Mutating a minibinder against a bacterial NTP pyrophosphohydrolase

The target was a bacterial NTP pyrophosphohydrolase: MEENYIKRIRSLVGNEYIMVNATAVVIVNDSGEVLLEKRSDNNLWGLPGGLMELNETIKEAAIREVKEETNLDVCLTRFIGVFSNPFMRWKELDYAKVFTFAFTAKVIGGELKINDHESLEMKYFAYEELPPLHSIDTIEIIEQYYNFNKIMIEGEIYDG

The starting minibinder was: SEEKERRIRFLLRFLREYGKFYEEARKRLESGGKGSPDDIYSIEYFESSAEKLFRRLIEVLSE

In silico complex, binder last:
């Protein structure tokens, strides 16, 4: 009953501007091409991922979302960073600030297939041939993955 | 370097695409007389995103 945290919080606060946490996962094949999914809501491409639920860790959410969307079993290999989007929309008047935790992952099982209604297509793309991407966060995550070896926090390299 | 040129092309490509998305949202808003909430959101989102891409491009060019 309470699997969908965003639906529950909306029933309590209506259309108030809220903050939520999400995941994004960079999965590459042996050629270094990144797995993307074409979103049904805007026909633009993004990384596998989604919103965190209350009863899981952020890493568990990343693995669950990949399984739910792609049918792939993965283990997370590296933390890429934290990315924020102050105006993410789900419905006409449903705004939220989204903090996205991005990881790389290695496929350990499963067979790639479209598993939910939010994805129209899934495909591996070469870095030089990326399709139109749905969000600045996706652009930044992919840039970070291919060009840097350090954690990024909201557009800045974290040197801990 | 070749890596620097690749990063520049990446940023320029998405800057152009997001500028196009911004223009498309503005045209829908202006032609509709009122515009939908989605068009208002898109204008703000793609404008701020394009600004981020532009600033990143300037940083790369300065390296």
């Amino acid at each position: 009953m309470e699997e969908n945290y965003i639906k529950r919080i909306r029933s309590l606060v209506g259309n108030e501007y809220i903050m939520v946490n999400a995941t994004a996962v960079v999965i590459v094949n042996d050629s270094g091409e990144v797995l993307l999914e074409k979103r049904s809501d805007n026909n633009l491409w993004g990384l596998p991922g989604g919103l965190m639920e209350l009863n899981e860790t952020i890493k568990e959410a990343a693995i669950r979302e990949v399984k739910e969307e792609t049918n792939l079993d993965v283990c997370l290999t590296r933390f890429i960073g934290v990315f924020s989007n102050p105006f993410m929309r789900w419905k006409e008047l449903d705004y939220a600030k989204v903090f996205t935790f991005a990881f790389t992952a290695k496929v350990i099982g499963g067979e790639l297939k479209i598993n939910d209604h939010e994805s129209l297509e899934m495909k591996y793309f070469a870095y030089e041939e990326l399709p139109p991407l749905h969000s600045i966060d996706t652009i930044e995550i992919i840039e970070q993955y291919y060009n840097f070896n350090k954690i990024m926090i909201e557009g800045e390299i974290y040197d801990g | 370097s070749e890596e620097k040129e690749r990063r520049i092309r990446f940023l320029l490509r998405f800057l152009r695409e997001y500028g196009k998305f911004y223009e498309e949202a503005r045209k829908r808003l202006e032609s509709g007389g009122k515009g939908s909430p989605d068009d208002i959101y898109s204008i703000e989102y793609f404008e701020s995103s394009a600004e981020k891409l532009f600033r990143r491009l300037i940083e790369v060019l300065s390296e």

All structures and binding effects described here were computed, and only experiments could confirm them.

The first design combined Arg13→Lys and Phe14→Met in the binder's first helix, and predicted binding was reduced. Lys13 kept the arginine's hydrogen bond to the backbone of target Leu130. Phe14 had lain against target Leu130, Leu133 and Ile139, whereas Met14 reached only the latter two. Other contacts also disappeared, including the salt bridge from binder Lys52 to target Glu140. Looser hydrophobic packing was a plausible cause.

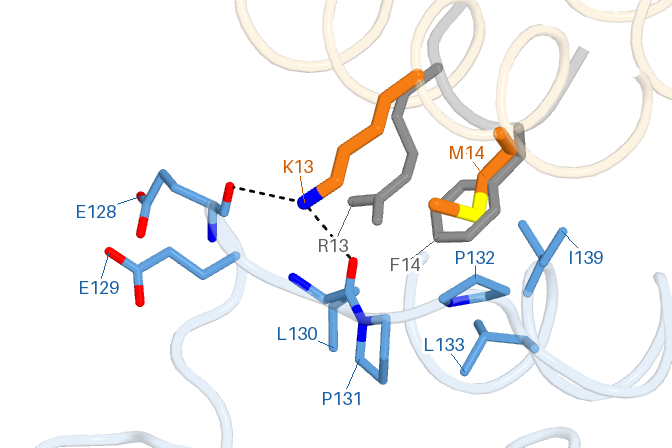
Arg13→Lys and Phe14→Met near target Leu130, Leu133 and Ile139, with old side chains gray, new ones orange and target residues blue. Each close-up shows one of several predicted models, with close polar atoms joined by dashes; the discussion ignores those that don't recur across predictions.

Arg13→Asp with Glu17→Val was predicted to weaken binding greatly. Arg13 had bonded to the backbone of target Leu130, while Glu17 only grazed target Pro132. The mutant could not be placed reliably, but a short, acidic aspartate would be unable to donate that hydrogen bond.

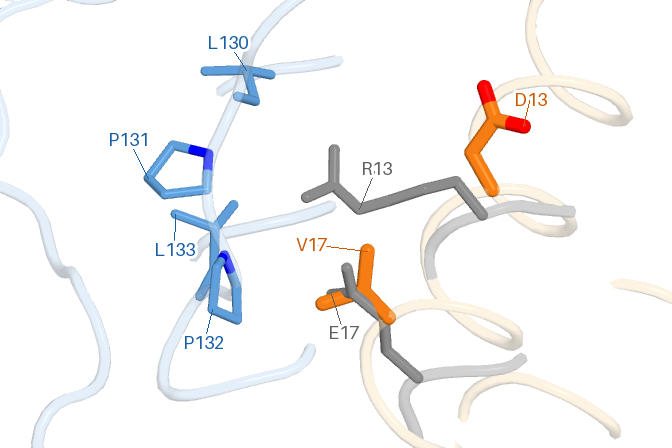
Arg13→Asp and Glu17→Val beside target Leu130, Pro131 and Pro132.

With Arg6→Tyr in the first helix and Asp38→Gly in the second, predicted affinity decreased sharply. Arg6 had rested on target Tyr127 and paired with Glu128, and Asp38 had paired with target Arg89. No dependable model emerged. Removing both charges may have been responsible, and glycine also tends to destabilize helices.

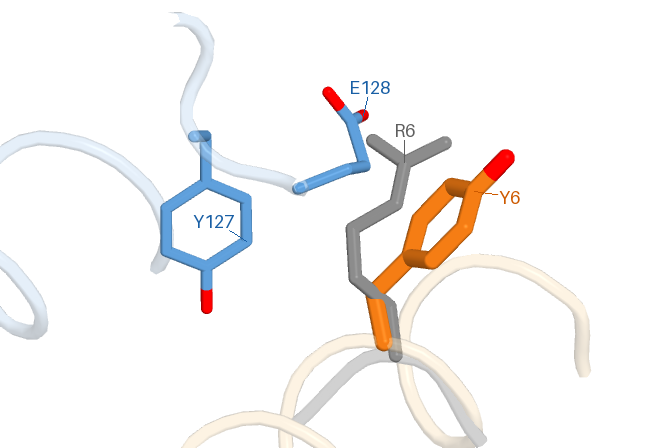
Arg6→Tyr beside target Tyr127 and Glu128.

The design carrying Arg6→Gln and Leu11→Lys was predicted to bind far more weakly, and its position on the target was uncertain. Glutamine lacked the charge that had attracted target Glu128. Leu11 had only brushed target Glu143, so any harm from lysine might have come through the binder's own packing.

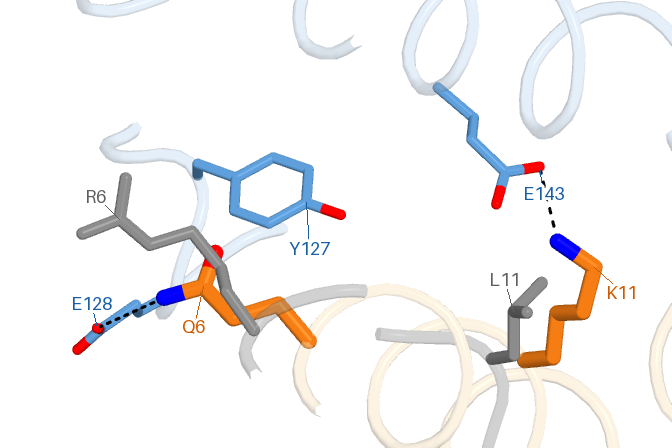
Arg6→Gln and Leu11→Lys with target Tyr127, Glu128 and Glu143.

Tyr18→Leu together with Tyr41→Lys was predicted to be severely damaging. Tyr18 had hydrogen-bonded to the target backbone at Leu133 and Ser135 and leaned on Ile139. Tyr41 had bonded to the backbone of target Phe87 and contacted Met88, Arg89 and Tyr95. There was no trustworthy complex to inspect, but neither replacement offered tyrosine's combination of a flat ring and a hydroxyl.

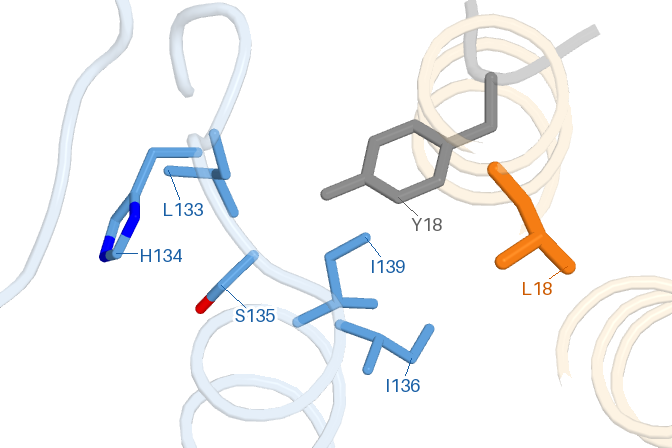
Tyr18→Leu near target Leu133, Ser135 and Ile139.

Ser48→Tyr, in the second helix, left predicted binding essentially unchanged. Serine had made no consistent contact, whereas the ring reached target Pro86 and Phe87. Binder Glu44 and Tyr45 also met Phe87, although binder Leu53 lost touch with target Ile139. The added contacts brought no evident benefit, and the starting design remained the parent sequence.

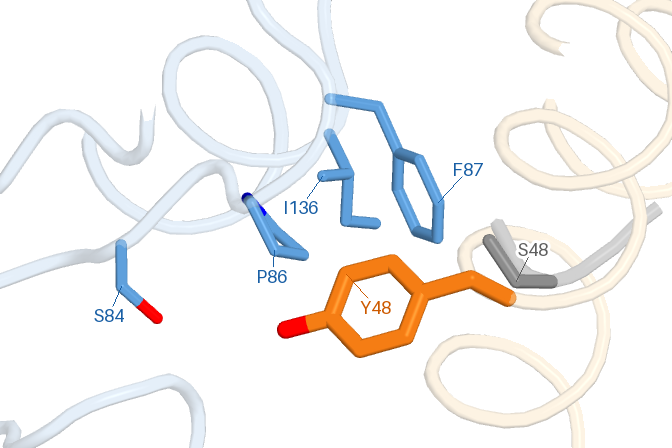
Ser48→Tyr beside target Pro86 and Phe87.

Phe14→Asp alone greatly reduced predicted binding. The phenyl ring had covered target Leu130, Leu133 and Ile139, and the mutant found no convincing binding mode. A carboxylate probably suited this greasy patch poorly, since burying it would strip away its water without supplying a countercharge.

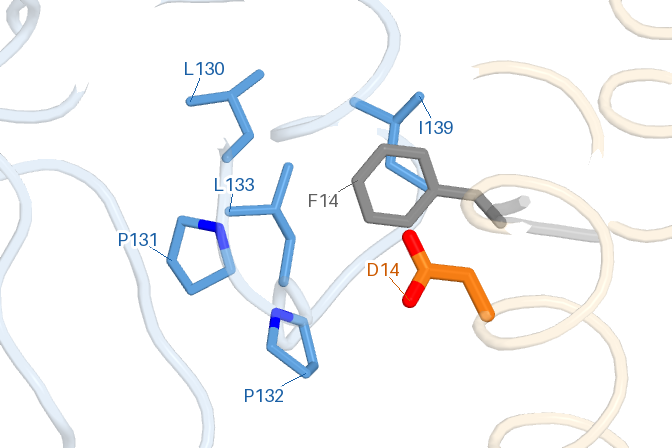
Phe14→Asp among target Leu130, Leu133 and Ile139.

Pairing Phe10→Ile with Glu17→Leu caused a large decrease in predicted affinity. Phe10 had nestled among target Tyr127, Leu130, Ile139, Ile142 and Glu143, while Glu17 was peripheral. The new contacts could not be established, but a smaller, β-branched isoleucine may have failed to fill the ring's space.

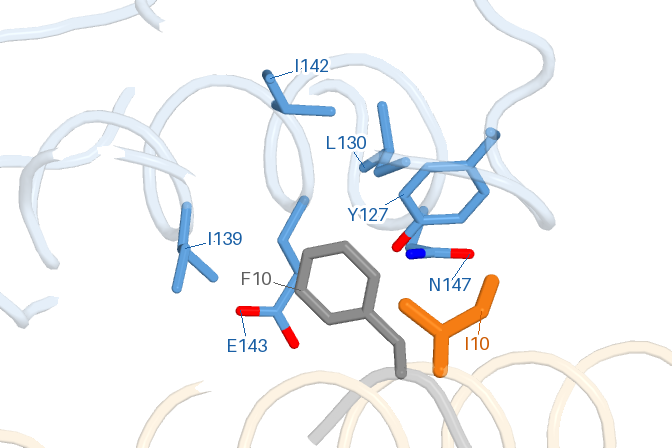
Phe10→Ile among target Tyr127, Leu130, Ile139 and Ile142.

Glu17→Leu with Phe21→Met was predicted to weaken binding. Leu17 settled against target Pro132, which glutamate had hardly reached, and Met21 kept phenylalanine's contact with target Leu44. Elsewhere, binder Phe10, Tyr18 and Ser49 lost their packing against target Ile142, Ser135 and Ile136, respectively. The local gain seemed to come at the expense of the wider fit.

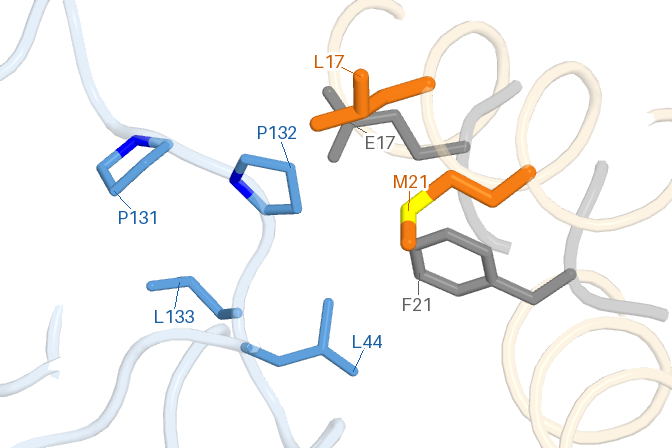
Glu17→Leu and Phe21→Met near target Pro132 and Leu44.

When Phe10→Met was combined with Tyr45→Arg, predicted binding was much reduced. Tyr45, in the second helix, had touched target Asn85 and Ser135 and bonded to the backbone of Ile136. Flexible methionine may also have been a poor substitute for Phe10 in its hydrophobic site, but the complex was too uncertain to show this, and the two effects could not be separated.

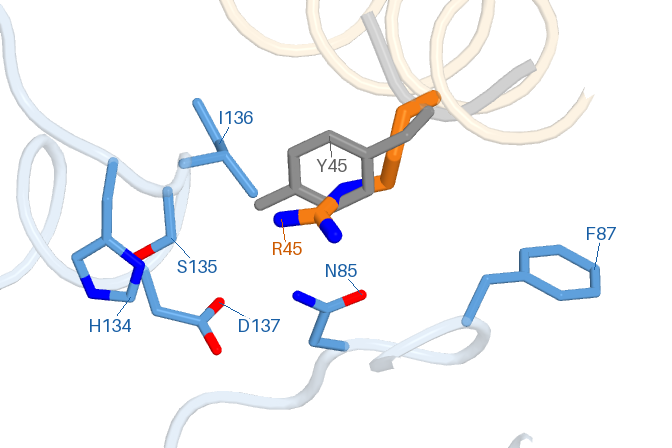
Tyr45→Arg, superimposed on the parent's pose, near target Asn85, Ser135 and Ile136.

A design with Pro37→Glu and Tyr45→Met was predicted to bind more weakly. The backbone of Pro37 had hydrogen-bonded to target Arg89, but Glu37 made no lasting contact. Met45 traded the tyrosine's partners for target Phe87, and binder Lys52 lost its salt bridge to target Glu140. Any of these losses could have contributed.

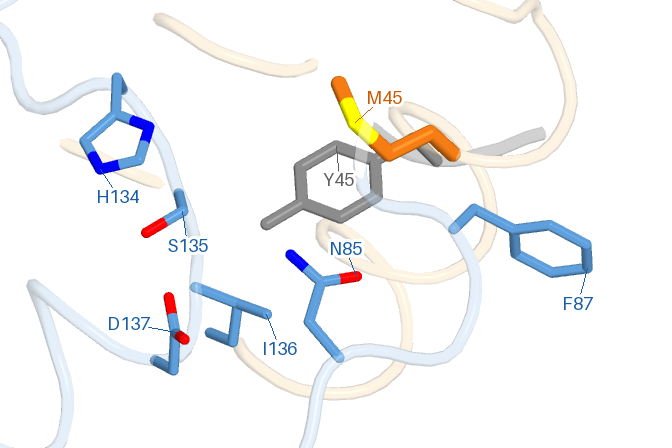
Tyr45→Met near target Asn85, Phe87 and Ile136.

The single mutation Arg56→Ser was predicted to be highly damaging. From the second helix, arginine had formed salt bridges with target Glu140 and Glu143. The mutant had no well-defined placement, which suggested that this acidic patch needed a reach and a positive charge that serine could not provide.

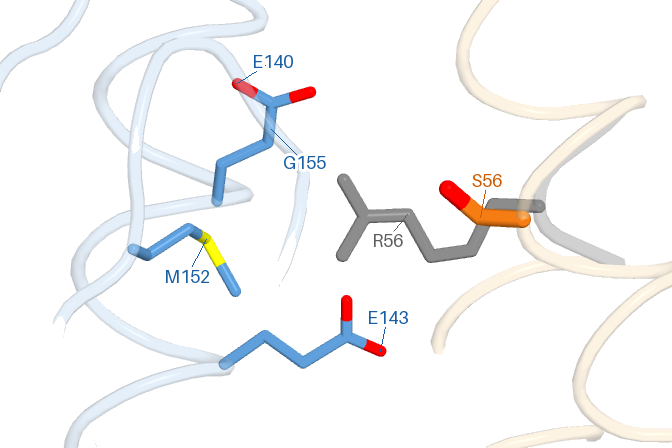
Arg56→Ser opposite target Glu140 and Glu143.

Tyr41→Phe plus Tyr45→Lys lowered predicted affinity steeply. The tyrosines had bonded to the target backbone at Phe87 and Ile136, respectively. Both hydroxyls were now gone, along with one ring, and a positive charge had been added. With no reliable structure, it was unclear which mattered most.

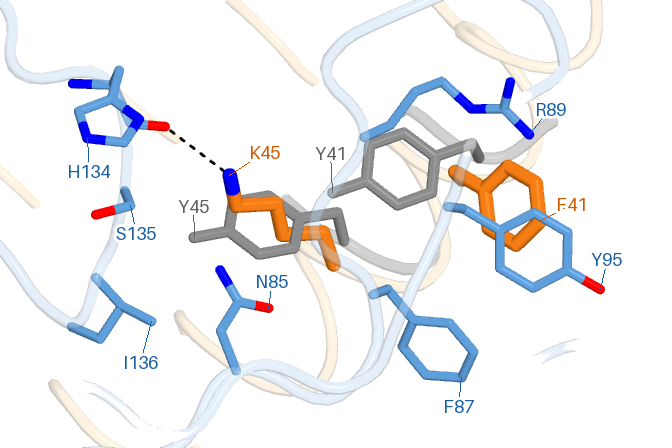
Tyr41→Phe and Tyr45→Lys near target Phe87, Arg89 and Ile136.

With Tyr18→Asp and Asp38→Val, the binder was predicted to bind much more weakly and could not be positioned with confidence. Aspartate was probably too short to reproduce Tyr18's bonds to target Leu133 and Ser135, and valine could not replace the salt bridge to target Arg89.

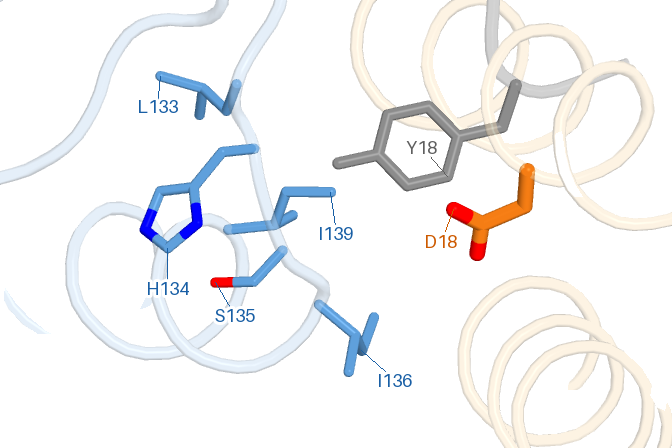
Tyr18→Asp near target Leu133, Ser135 and Ile139.

Asp38→Phe by itself was predicted to weaken binding drastically. No credible complex resulted. Losing the pairing with target Arg89 was a likely reason, consistent with the glycine and valine designs, although the ring's bulk may have added to the problem.

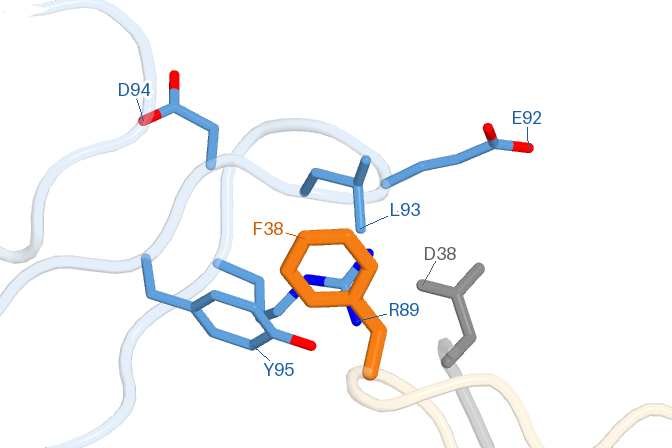
Asp38→Phe, overlaid on the parent's pose, near target Arg89, Glu92 and Tyr95.

Glu44→Asp with Tyr45→Leu improved predicted binding. Glu44 had lacked a stable partner, whereas Asp44 lay against target Arg89 and formed a salt bridge with it. Leu45 gave up the tyrosine's contacts and only skimmed target Leu44, Leu133, His134 and Ser135. Binder Tyr18 shifted its packing from target Ser135 to Leu133, binder Phe21 gained target Pro132, and binder Ile40 replaced Tyr41 against Arg89. The smaller leucine may have let the helices settle differently. This design became the parent sequence.

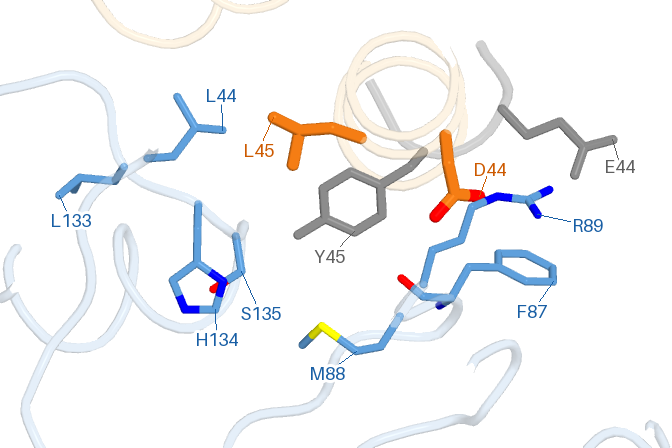
Glu44→Asp and Tyr45→Leu near target Arg89, Leu44, His134 and Ser135.

On that background, Arg13→Lys increased predicted affinity and was carried forward. Both side chains touched target Leu130 and bonded to its backbone, so the contacts did not explain the gain. The result hinted that Phe14→Met had been the liability in the first design, although the parent sequence had since changed.

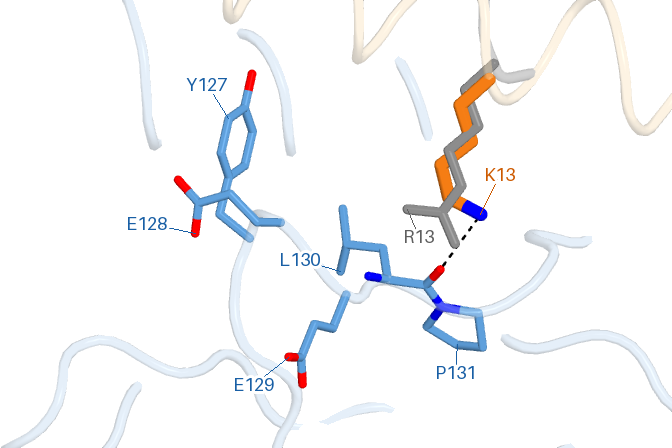
Arg13→Lys beside target Glu128, Glu129 and Leu130.

Introducing Phe14→Trp and Phe21→Arg strongly reduced predicted binding. Trp14 kept target Leu133 and Ile139 and added Pro131 and Pro132, but lost Leu130, as methionine had. Arg21 retained target Leu44 but not Pro132. Binder Asp44 also stopped packing against target Arg89, and binder Lys52 lost a hydrogen bond to the backbone of target Glu154. Either the larger ring or the new charge could have disturbed the fit on this nonpolar surface.

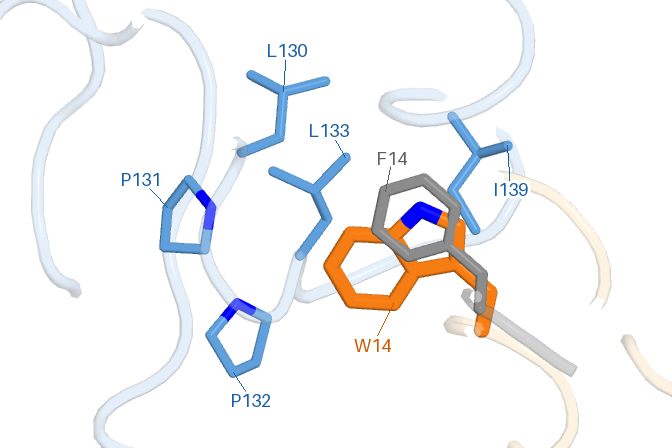
Phe14→Trp among target Leu130, Pro131, Pro132 and Leu133.

The reversion Asp44→Glu was predicted to be tolerated, with binding about unchanged. Glutamate kept both the packing and the salt bridge with target Arg89, and binder Arg56 gained a contact with target Gly155. Since either acid served, Tyr45→Leu probably accounted for the gain from the earlier double mutation. The parent sequence kept Asp44.

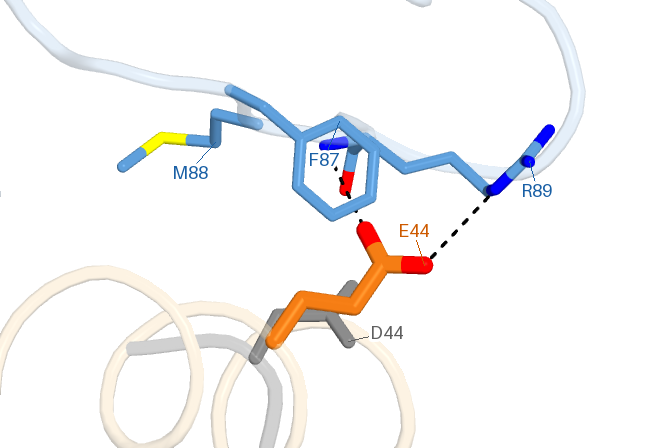
Asp44→Glu beside target Phe87, Met88 and Arg89.

The best design overall carried Arg13→Lys, Glu44→Asp and Tyr45→Leu, and was predicted to bind far more tightly than the starting minibinder, with a confidently modelled interface. Its sequence was: SEEKERRIRFLLKFLREYGKFYEEARKRLESGGKGSPDDIYSIDLFESSAEKLFRRLIEVLSE

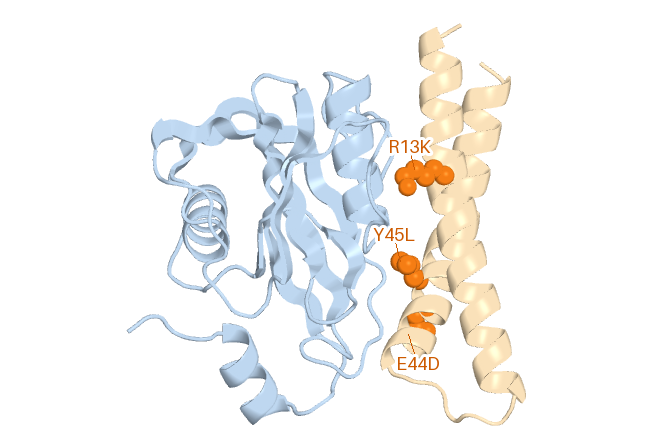
The final complex, with the target pale blue, the binder pale orange and the mutated side chains Lys13, Asp44 and Leu45 as orange spheres.

Taken together, the predictions favored an aromatic face on the binder's first helix against the hydrophobic patch around target Leu130, Leu133 and Ile139. That meant phenylalanine at binder positions 10 and 14, tyrosine at 18 to bond to the target backbone, and phenylalanine at 21 over target Leu44 and Pro132. On the second helix, Ser49 and Leu53 covered target Ile136, and Tyr41 ended up against target Asn42, Leu44 and Arg89, bonded to the backbone of His134. Of these aromatics, only Phe14 was mutated alone.

Around that core, the predictions favored charged side chains: Lys52 and Arg56 facing target Glu140 and Glu143, lysine at 13 for the backbone of target Leu130, and either acid at 44 for target Arg89. Binder Arg6 and Asp38 also seemed worth keeping, although their original salt bridges were absent from the final model. Binder position 45 fared best with leucine, despite its sparse contacts, while designs with methionine, lysine or arginine there fared worse, each alongside another mutation. The predictions argued against putting charge on the hydrophobic patch, resizing the core rings or removing the partners of the target's charged residues, and they gave no reward for merely adding contacts at binder position 48.